A phenylalanine stood in a loop of acylphosphatase from Phlebobranchia, an aromatic ring in a binding site otherwise rich in lysine and arginine. The binder facing it was an antibody Fv, numbered here sequentially along each chain. The structures and outcomes that follow were all predicted by computation, and none was measured in an experiment.

Target sequence: MGSIKKLNFEVCGKVQGVFFRKHTKKTCDKHGVAGWVLNTKGGTVQGFLEGSQQSVSKVKNWLKSVGSPKSRIDKCTFYNECTVDTKSLTQFSIITEKTEVERRTFKT

Starting binder: VH: EVQLQQSGAEVVRSGASVKLSCTASGFTLTDFIMHWVKQRPEKGLEWIGWIDEDGSTNYVPKFQGKATMTADTSSNTAYLQLSSLTSEDTAVYYCNAVEEPDIIGFAYWGQGTLVTVSA VL: DIVMTQSQKFMSTSVGDRVSITCKASQNIRKYLAWYQQKPGQSPKLMIYSASSRYTGVPDRFTGSGSGTDFTLTISNMQSEDLADYFCQQDYDINETFGAGTKLELK

At the outset, the heavy chain lay against the target's Gln16 to Phe19 loop, the helix bearing Arg21, Lys22 and His23, and the loop at Pro69 and Lys70. The light chain met Lys14, Ser71 and Arg72. Each design was built on the running best, and its mutations were carried forward only if it improved on it.

## Design 1: heavy-chain D54Y

Heavy-chain Asp54, in CDR-H2, formed a salt bridge with the target's Arg21 and rested against Thr96. When binding was assessed, the D54Y variant was predicted to bind more strongly than the starting design, and it became the running best.

The tyrosine lay against the target's Arg21, Lys22, Ile94 and Thr96, while heavy-chain Ser56 gained a hydrogen bond to Arg21. A broad ring can cover the hydrocarbon portions of such side chains, which probably outweighed the lost salt bridge.

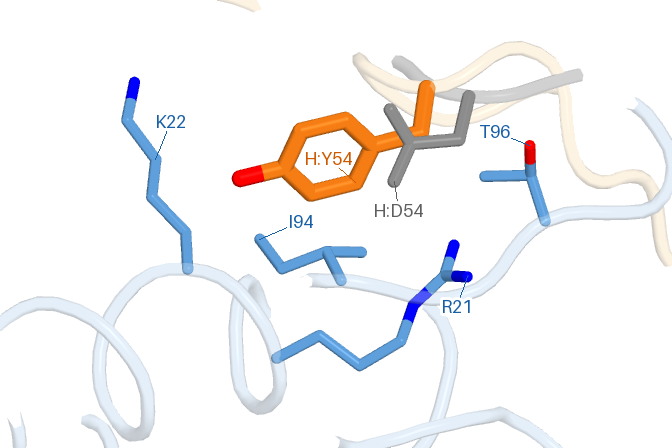
Heavy-chain D54Y beside the target's Arg21, Lys22, Ile94 and Thr96, with the old side chain gray, the new one orange and target residues blue. Only one of the repeated predictions is pictured each time, with dashes for its possible hydrogen bonds; only those that persist from model to model count as bonds in the text.

## Design 2: heavy-chain I104W

Heavy-chain Ile104, in CDR-H3, only grazed the target's Lys70. In the model, the I104W variant looked like neither a better nor a worse binder than the running best.

Tryptophan settled against Lys70, and the backbone of heavy-chain Ile103 hydrogen-bonded to that lysine. However, light-chain Asp91 lost its salt bridge to Lys70, light-chain Tyr32 lost its hydrogen bond to the target's Ser71 backbone, and light-chain Arg30 approached the target's like-charged Arg72. Gains and losses may have cancelled.

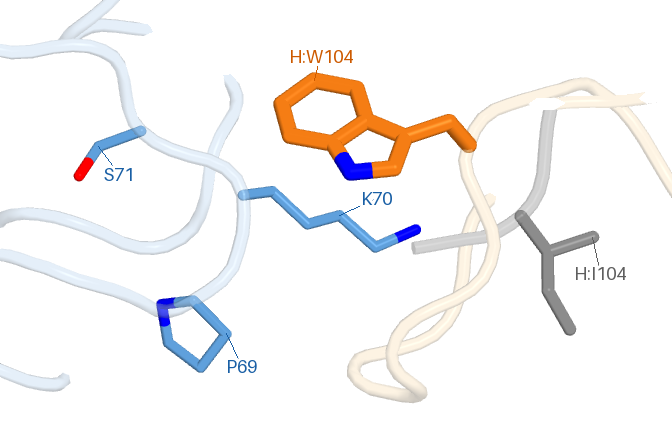
Heavy-chain I104W near the target's Pro69, Lys70 and Ser71, with the old binder laid onto the new pose.

## Design 3: light-chain Y92F

Light-chain Tyr92, in CDR-L3, leaned on the target's Arg72 and hydrogen-bonded to it through the backbone. With Y92F swapped in, the binder was predicted to end up binding much like the running best.

Phenylalanine preserved both the packing and the backbone bond, suggesting that the hydroxyl contributed little.

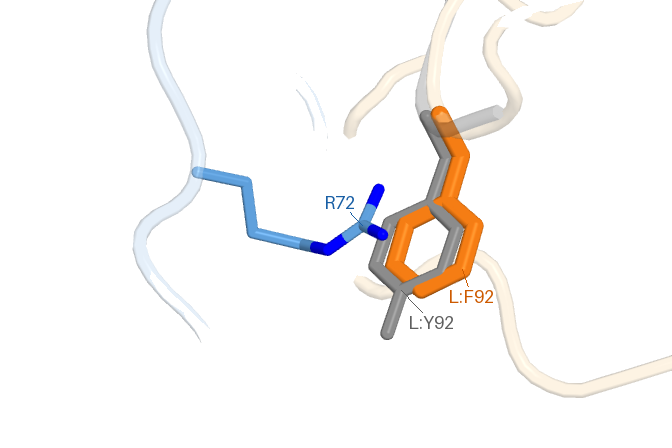
Light-chain Y92F beside the target's Arg72.

## Design 4: heavy-chain Y54E

Heavy-chain Tyr54 covered the target's Arg21, Lys22, Ile94 and Thr96. With Y54E present, the binder's hold was expected to loosen.

Glutamate still touched Arg21 and Ile94, but it lost Lys22 and Thr96 and formed no salt bridge. This position appeared to reward surface coverage more than negative charge, despite its basic surroundings.

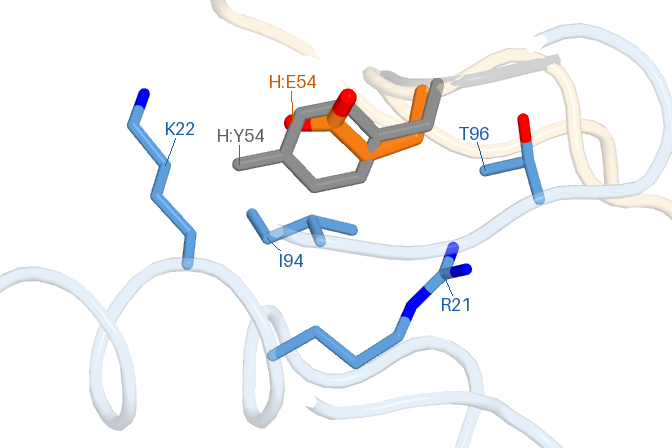
Heavy-chain Y54E beside the target's Arg21, Lys22, Ile94 and Thr96.

## Design 5: heavy-chain I103H + light-chain D93W

Heavy-chain Ile103, in CDR-H3, rested on the target's Pro69, while light-chain Asp93, in CDR-L3, brushed Lys14 and Arg72. The modelled interaction was undermined by I103H + D93W.

Histidine gave up the packing on Pro69 and made a backbone hydrogen bond to Lys70, while tryptophan remained as peripheral as the aspartate had been. Light-chain Asp91 gained a salt bridge to Lys14, and light-chain Tyr32 lost its bond to Ser71. Lost nonpolar contact or the removal of an acid near basic residues could have been responsible, but neither mutation was tried alone.

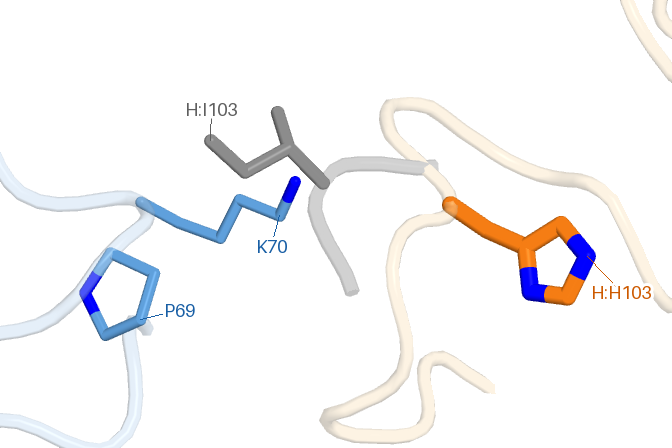
Heavy-chain I103H beside the target's Pro69 and Lys70.

## Design 6: heavy-chain I33V

Heavy-chain Ile33, in CDR-H1, nestled against the target's Gly17, Val18 and Phe19. On assessment, the I33V variant was predicted to bind about as strongly as the running best.

The shorter valine reached only Phe19. Nonpolar contact with that ring was perhaps the useful part of this position's role.

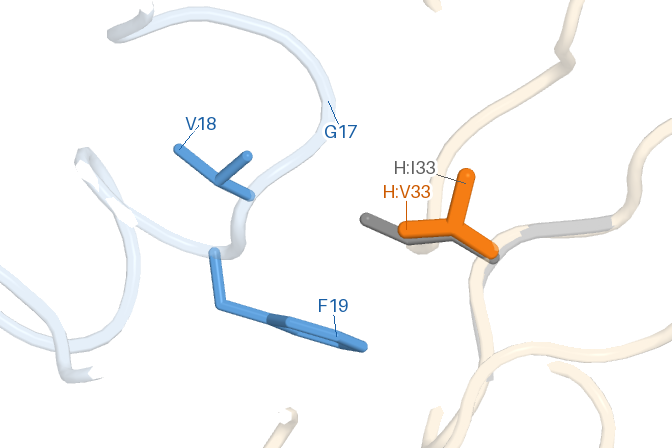
Heavy-chain I33V beside the target's Gly17, Val18 and Phe19.

## Design 7: heavy-chain I33V + D52G

Heavy-chain Ile33 contacted the target's Gly17 to Phe19 stretch, and heavy-chain Asp52, in CDR-H2, formed a salt bridge with Arg21. The I33V + D52G variant looked, by computation, like a far worse binder than the running best.

The model could not place the binder reliably, so no new contacts could be read. Because I33V alone had been tolerated, suspicion fell on D52G, which removed the carboxylate facing Arg21 and may have made the loop more flexible. A joint effect remained possible.

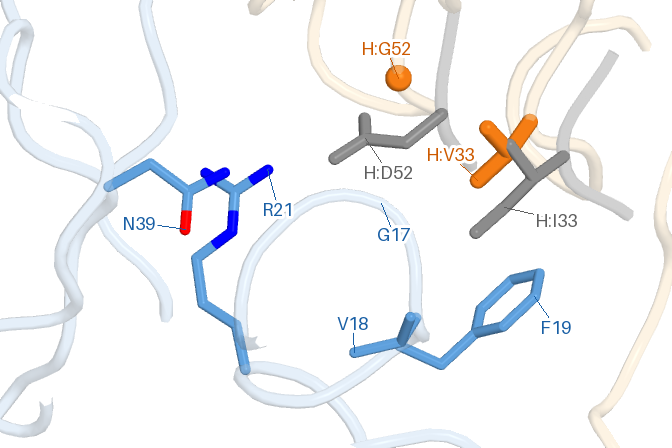
Heavy-chain I33V + D52G with the target's Gly17, Val18, Phe19, Arg21 and Asn39.

## Design 8: heavy-chain E100T

Heavy-chain Glu100, in CDR-H3, lay against the target's Phe19 and Lys22, formed salt bridges with Lys22 and Lys26, and hydrogen-bonded to His23. Once E100T was swapped in, predicted binding stayed about level with the running best.

Threonine retained only the contact with Phe19. Salt bridges to flexible surface lysines often yield little once the cost of shedding water is paid, which might explain why these were dispensable.

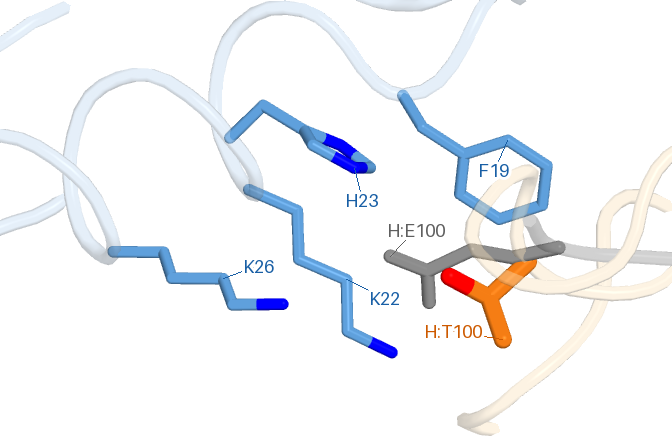
Heavy-chain E100T beside the target's Phe19, Lys22, His23 and Lys26.

## Design 9: heavy-chain S56D

Heavy-chain Ser56, in CDR-H2, hydrogen-bonded to the target's Arg21. With S56D present, the binder's hold was predicted to tighten, and this design became the running best.

Aspartate formed a salt bridge with Arg21, packed against Thr96 and Glu97, and hydrogen-bonded to the Glu97 backbone. These gains apparently outweighed the nearby negative charge of Glu97 and the loss of contact between heavy-chain Tyr54 and Lys22. Arg21 was now paired with both Asp52 and Asp56 of the heavy chain.

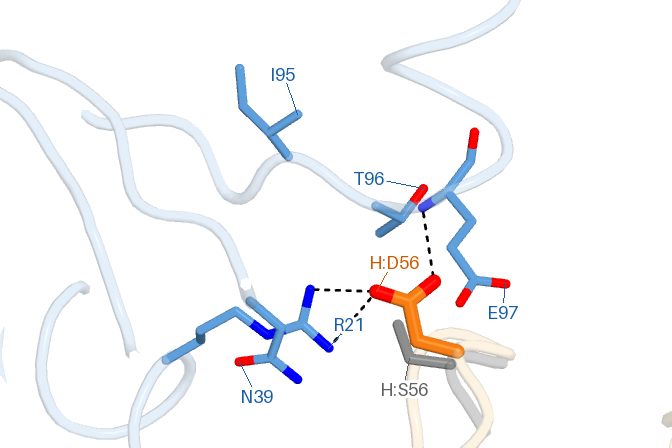
Heavy-chain S56D beside the target's Arg21, Asn39, Thr96 and Glu97.

## Design 10: heavy-chain Y54G

Heavy-chain Tyr54 now rested on the target's Arg21, Ile94 and Thr96. As a result of Y54G, the computed interaction was weakened.

Glycine merely skimmed Thr96 and Lys98, and a new hydrogen bond from heavy-chain Asp56 to the target's Asn39 did not make up the difference. Like the aspartate and glutamate results, this suggested that the ring's packing was what suited position 54.

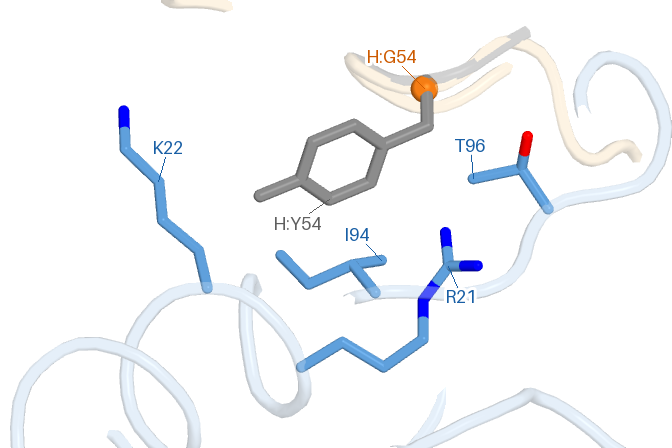
Heavy-chain Y54G beside the target's Arg21, Lys22, Ile94 and Thr96.

## Design 11: heavy-chain T57H + light-chain Y92V

Heavy-chain Thr57, in CDR-H2, scarcely reached the target's Glu97, and light-chain Tyr92 lay against Arg72 with a backbone hydrogen bond to it. When assessed, the T57H + Y92V variant was predicted to bind less strongly than the running best.

Histidine stayed at the margin. Valine kept the backbone bond but no longer packed against Arg72, and light-chain Tyr32 lost its bond to Ser71. Since phenylalanine had been tolerated, the missing ring was a plausible cause, though T57H could not be excluded.

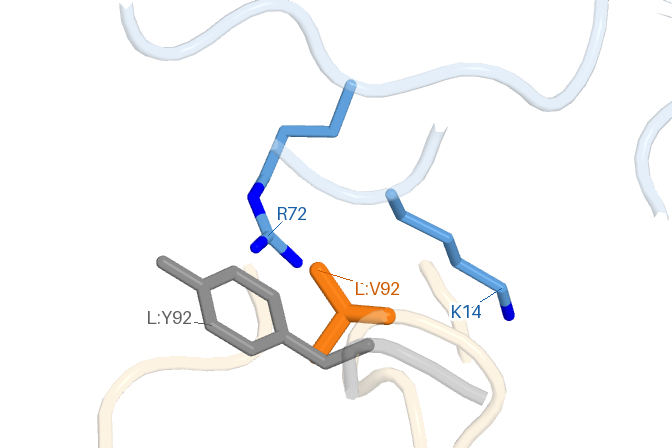
Light-chain Y92V near the target's Lys14 and Arg72.

## Design 12: light-chain Y92F + E96I

In CDR-L3, light-chain Tyr92 contacted the target's Arg72 through ring and backbone, and light-chain Glu96 formed a salt bridge with Lys14. The Y92F + E96I variant looked about equal to the running best in predicted binding.

Phenylalanine again kept the Arg72 contacts, while isoleucine found no lasting partner on the target. As Y92F alone had changed little, the salt bridge from Glu96 seemed expendable.

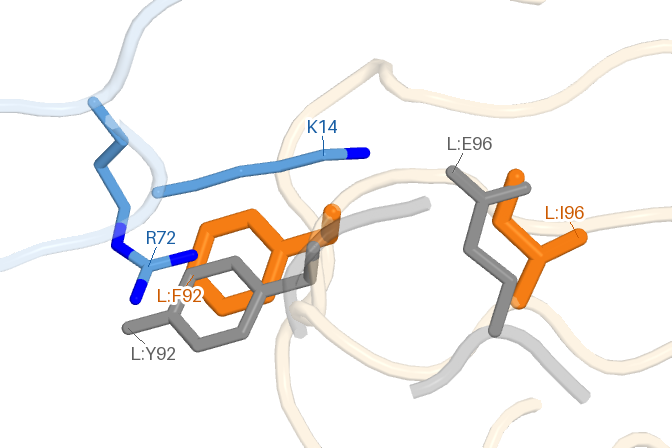
Light-chain Y92F + E96I beside the target's Lys14 and Arg72.

## Design 13: heavy-chain D56Y

Heavy-chain Asp56 paired with the target's Arg21, touched Thr96 and Glu97, and hydrogen-bonded to the Glu97 backbone. Swapping in D56Y left a far weaker binder in the prediction.

Tyrosine lay instead against Gln16 and Asn39 and hydrogen-bonded to the Thr40 backbone, while light-chain Asp91 gained a salt bridge to Lys14. Unlike serine and aspartate, tyrosine did not engage Arg21, so the position probably needed a small polar group able to do so.

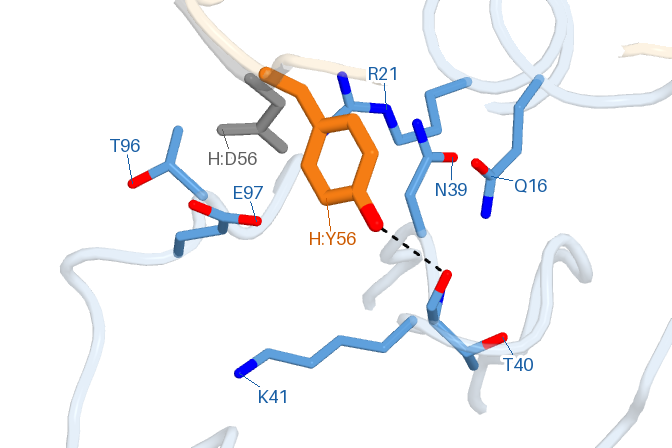
Heavy-chain D56Y among the target's Gln16, Arg21, Asn39, Thr40, Thr96 and Glu97.

## Design 14: heavy-chain D52N

Heavy-chain Asp52 formed a salt bridge with the target's Arg21. With D52N present, the binder's hold was expected to loosen greatly.

Asparagine, similar in shape but uncharged, hardly touched Arg21 or Asn39. Heavy-chain Asp56 also lost its contacts with Thr96 and Glu97, although heavy-chain Glu53 gained a salt bridge to Lys22. The charge at position 52 thus appeared both to hold Arg21 and to help seat the rest of the loop.

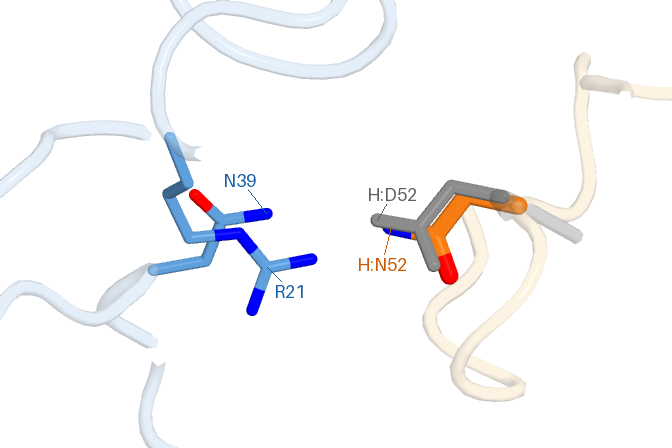
Heavy-chain D52N beside the target's Arg21 and Asn39.

## Design 15: heavy-chain P101T + A107V

In CDR-H3, heavy-chain Pro101 lightly touched the target's Pro69, and heavy-chain Ala107 had no persistent target contact. The modelled interaction was reinforced by P101T + A107V, and the pair entered the running best.

Thr101 made a backbone hydrogen bond to Lys70, while Val107 remained out of contact. Light-chain Asp91 gained a salt bridge to Lys14, and light-chain Tyr32 lost its bond to Ser71. Replacing proline could have freed the backbone, or valine could have steadied the loop's base, but the two effects were not separated.

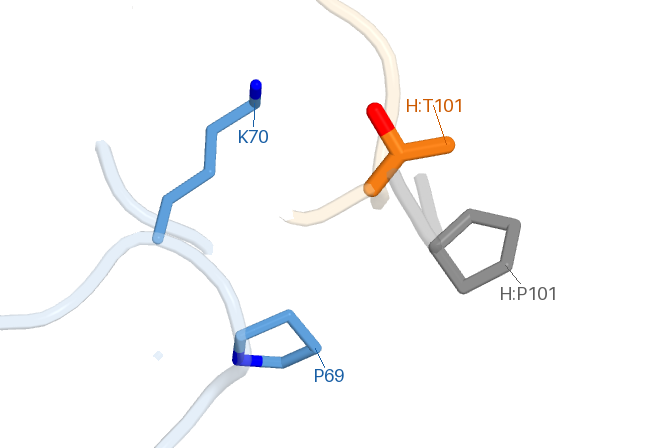
Heavy-chain P101T near the target's Pro69 and Lys70, with the old binder laid onto the new pose.

## Design 16: heavy-chain T101I

Heavy-chain Thr101 hydrogen-bonded through its backbone to the target's Lys70. Assessed for binding, the T101I variant was predicted to hold about as strongly as the running best.

Isoleucine made no consistent contact with the target. The threonine's hydrogen bond was therefore unlikely to account for the preceding gain, which the contacts left unexplained.

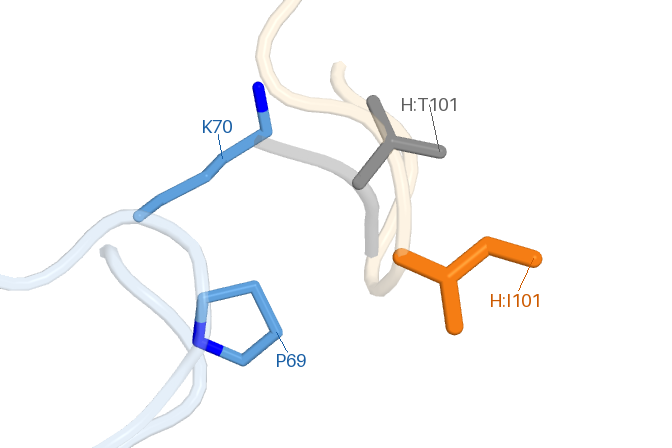
Heavy-chain T101I near the target's Pro69 and Lys70.

## Design 17: heavy-chain D52L

Heavy-chain Asp52 still formed its salt bridge with the target's Arg21. In the model, the D52L variant looked like a worse binder than the running best.

Leucine only brushed Gly17, Arg21 and Asn39. Heavy-chain Tyr54 lost contact with Thr96, and heavy-chain Asp56 lost its bond to the Glu97 backbone. As with glycine and asparagine, the missing negative charge was the likely cause, though the contacts did not show why leucine cost less.

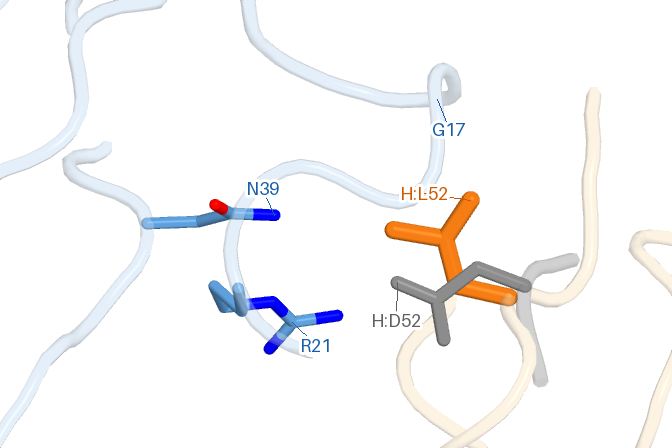
Heavy-chain D52L beside the target's Gly17, Arg21 and Asn39.

## The final design and the target's preferences

The best design overall was design 15, carrying heavy-chain D54Y + S56D + P101T + A107V. It was predicted to bind far better than the starting design, with a confidently modelled interface.

Final binder: VH: EVQLQQSGAEVVRSGASVKLSCTASGFTLTDFIMHWVKQRPEKGLEWIGWIDEYGDTNYVPKFQGKATMTADTSSNTAYLQLSSLTSEDTAVYYCNAVEETDIIGFVYWGQGTLVTVSA VL: DIVMTQSQKFMSTSVGDRVSITCKASQNIRKYLAWYQQKPGQSPKLMIYSASSRYTGVPDRFTGSGSGTDFTLTISNMQSEDLADYFCQQDYDINETFGAGTKLELK

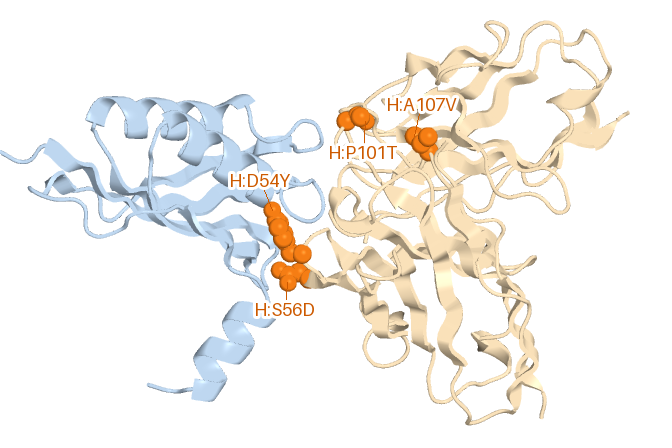
The final complex, with the target pale blue, the binder pale orange and the side chains that differ from the start as orange spheres.

The predictions favored an interface built around the target's Arg21, with aspartates at heavy-chain 52 and 56 pairing with it and a tyrosine at 54 covering it along with Ile94 and Thr96. They were compatible with isoleucine or valine at heavy-chain 33 against Phe19, and with either tyrosine or phenylalanine at light-chain 92 against Arg72. In CDR-H3, they favored threonine or isoleucine at 101 in combination with valine at 107.

Acids were not equally valuable across this basic site, since the lysine salt bridges of heavy-chain Glu100 and light-chain Glu96 could each be lost at little predicted cost. The changes to avoid, according to the predictions, were removing the charge at heavy-chain 52, placing a bulky ring at 56, exchanging the ring at 54 for an acid or glycine and, less certainly, removing the ring at light-chain 92.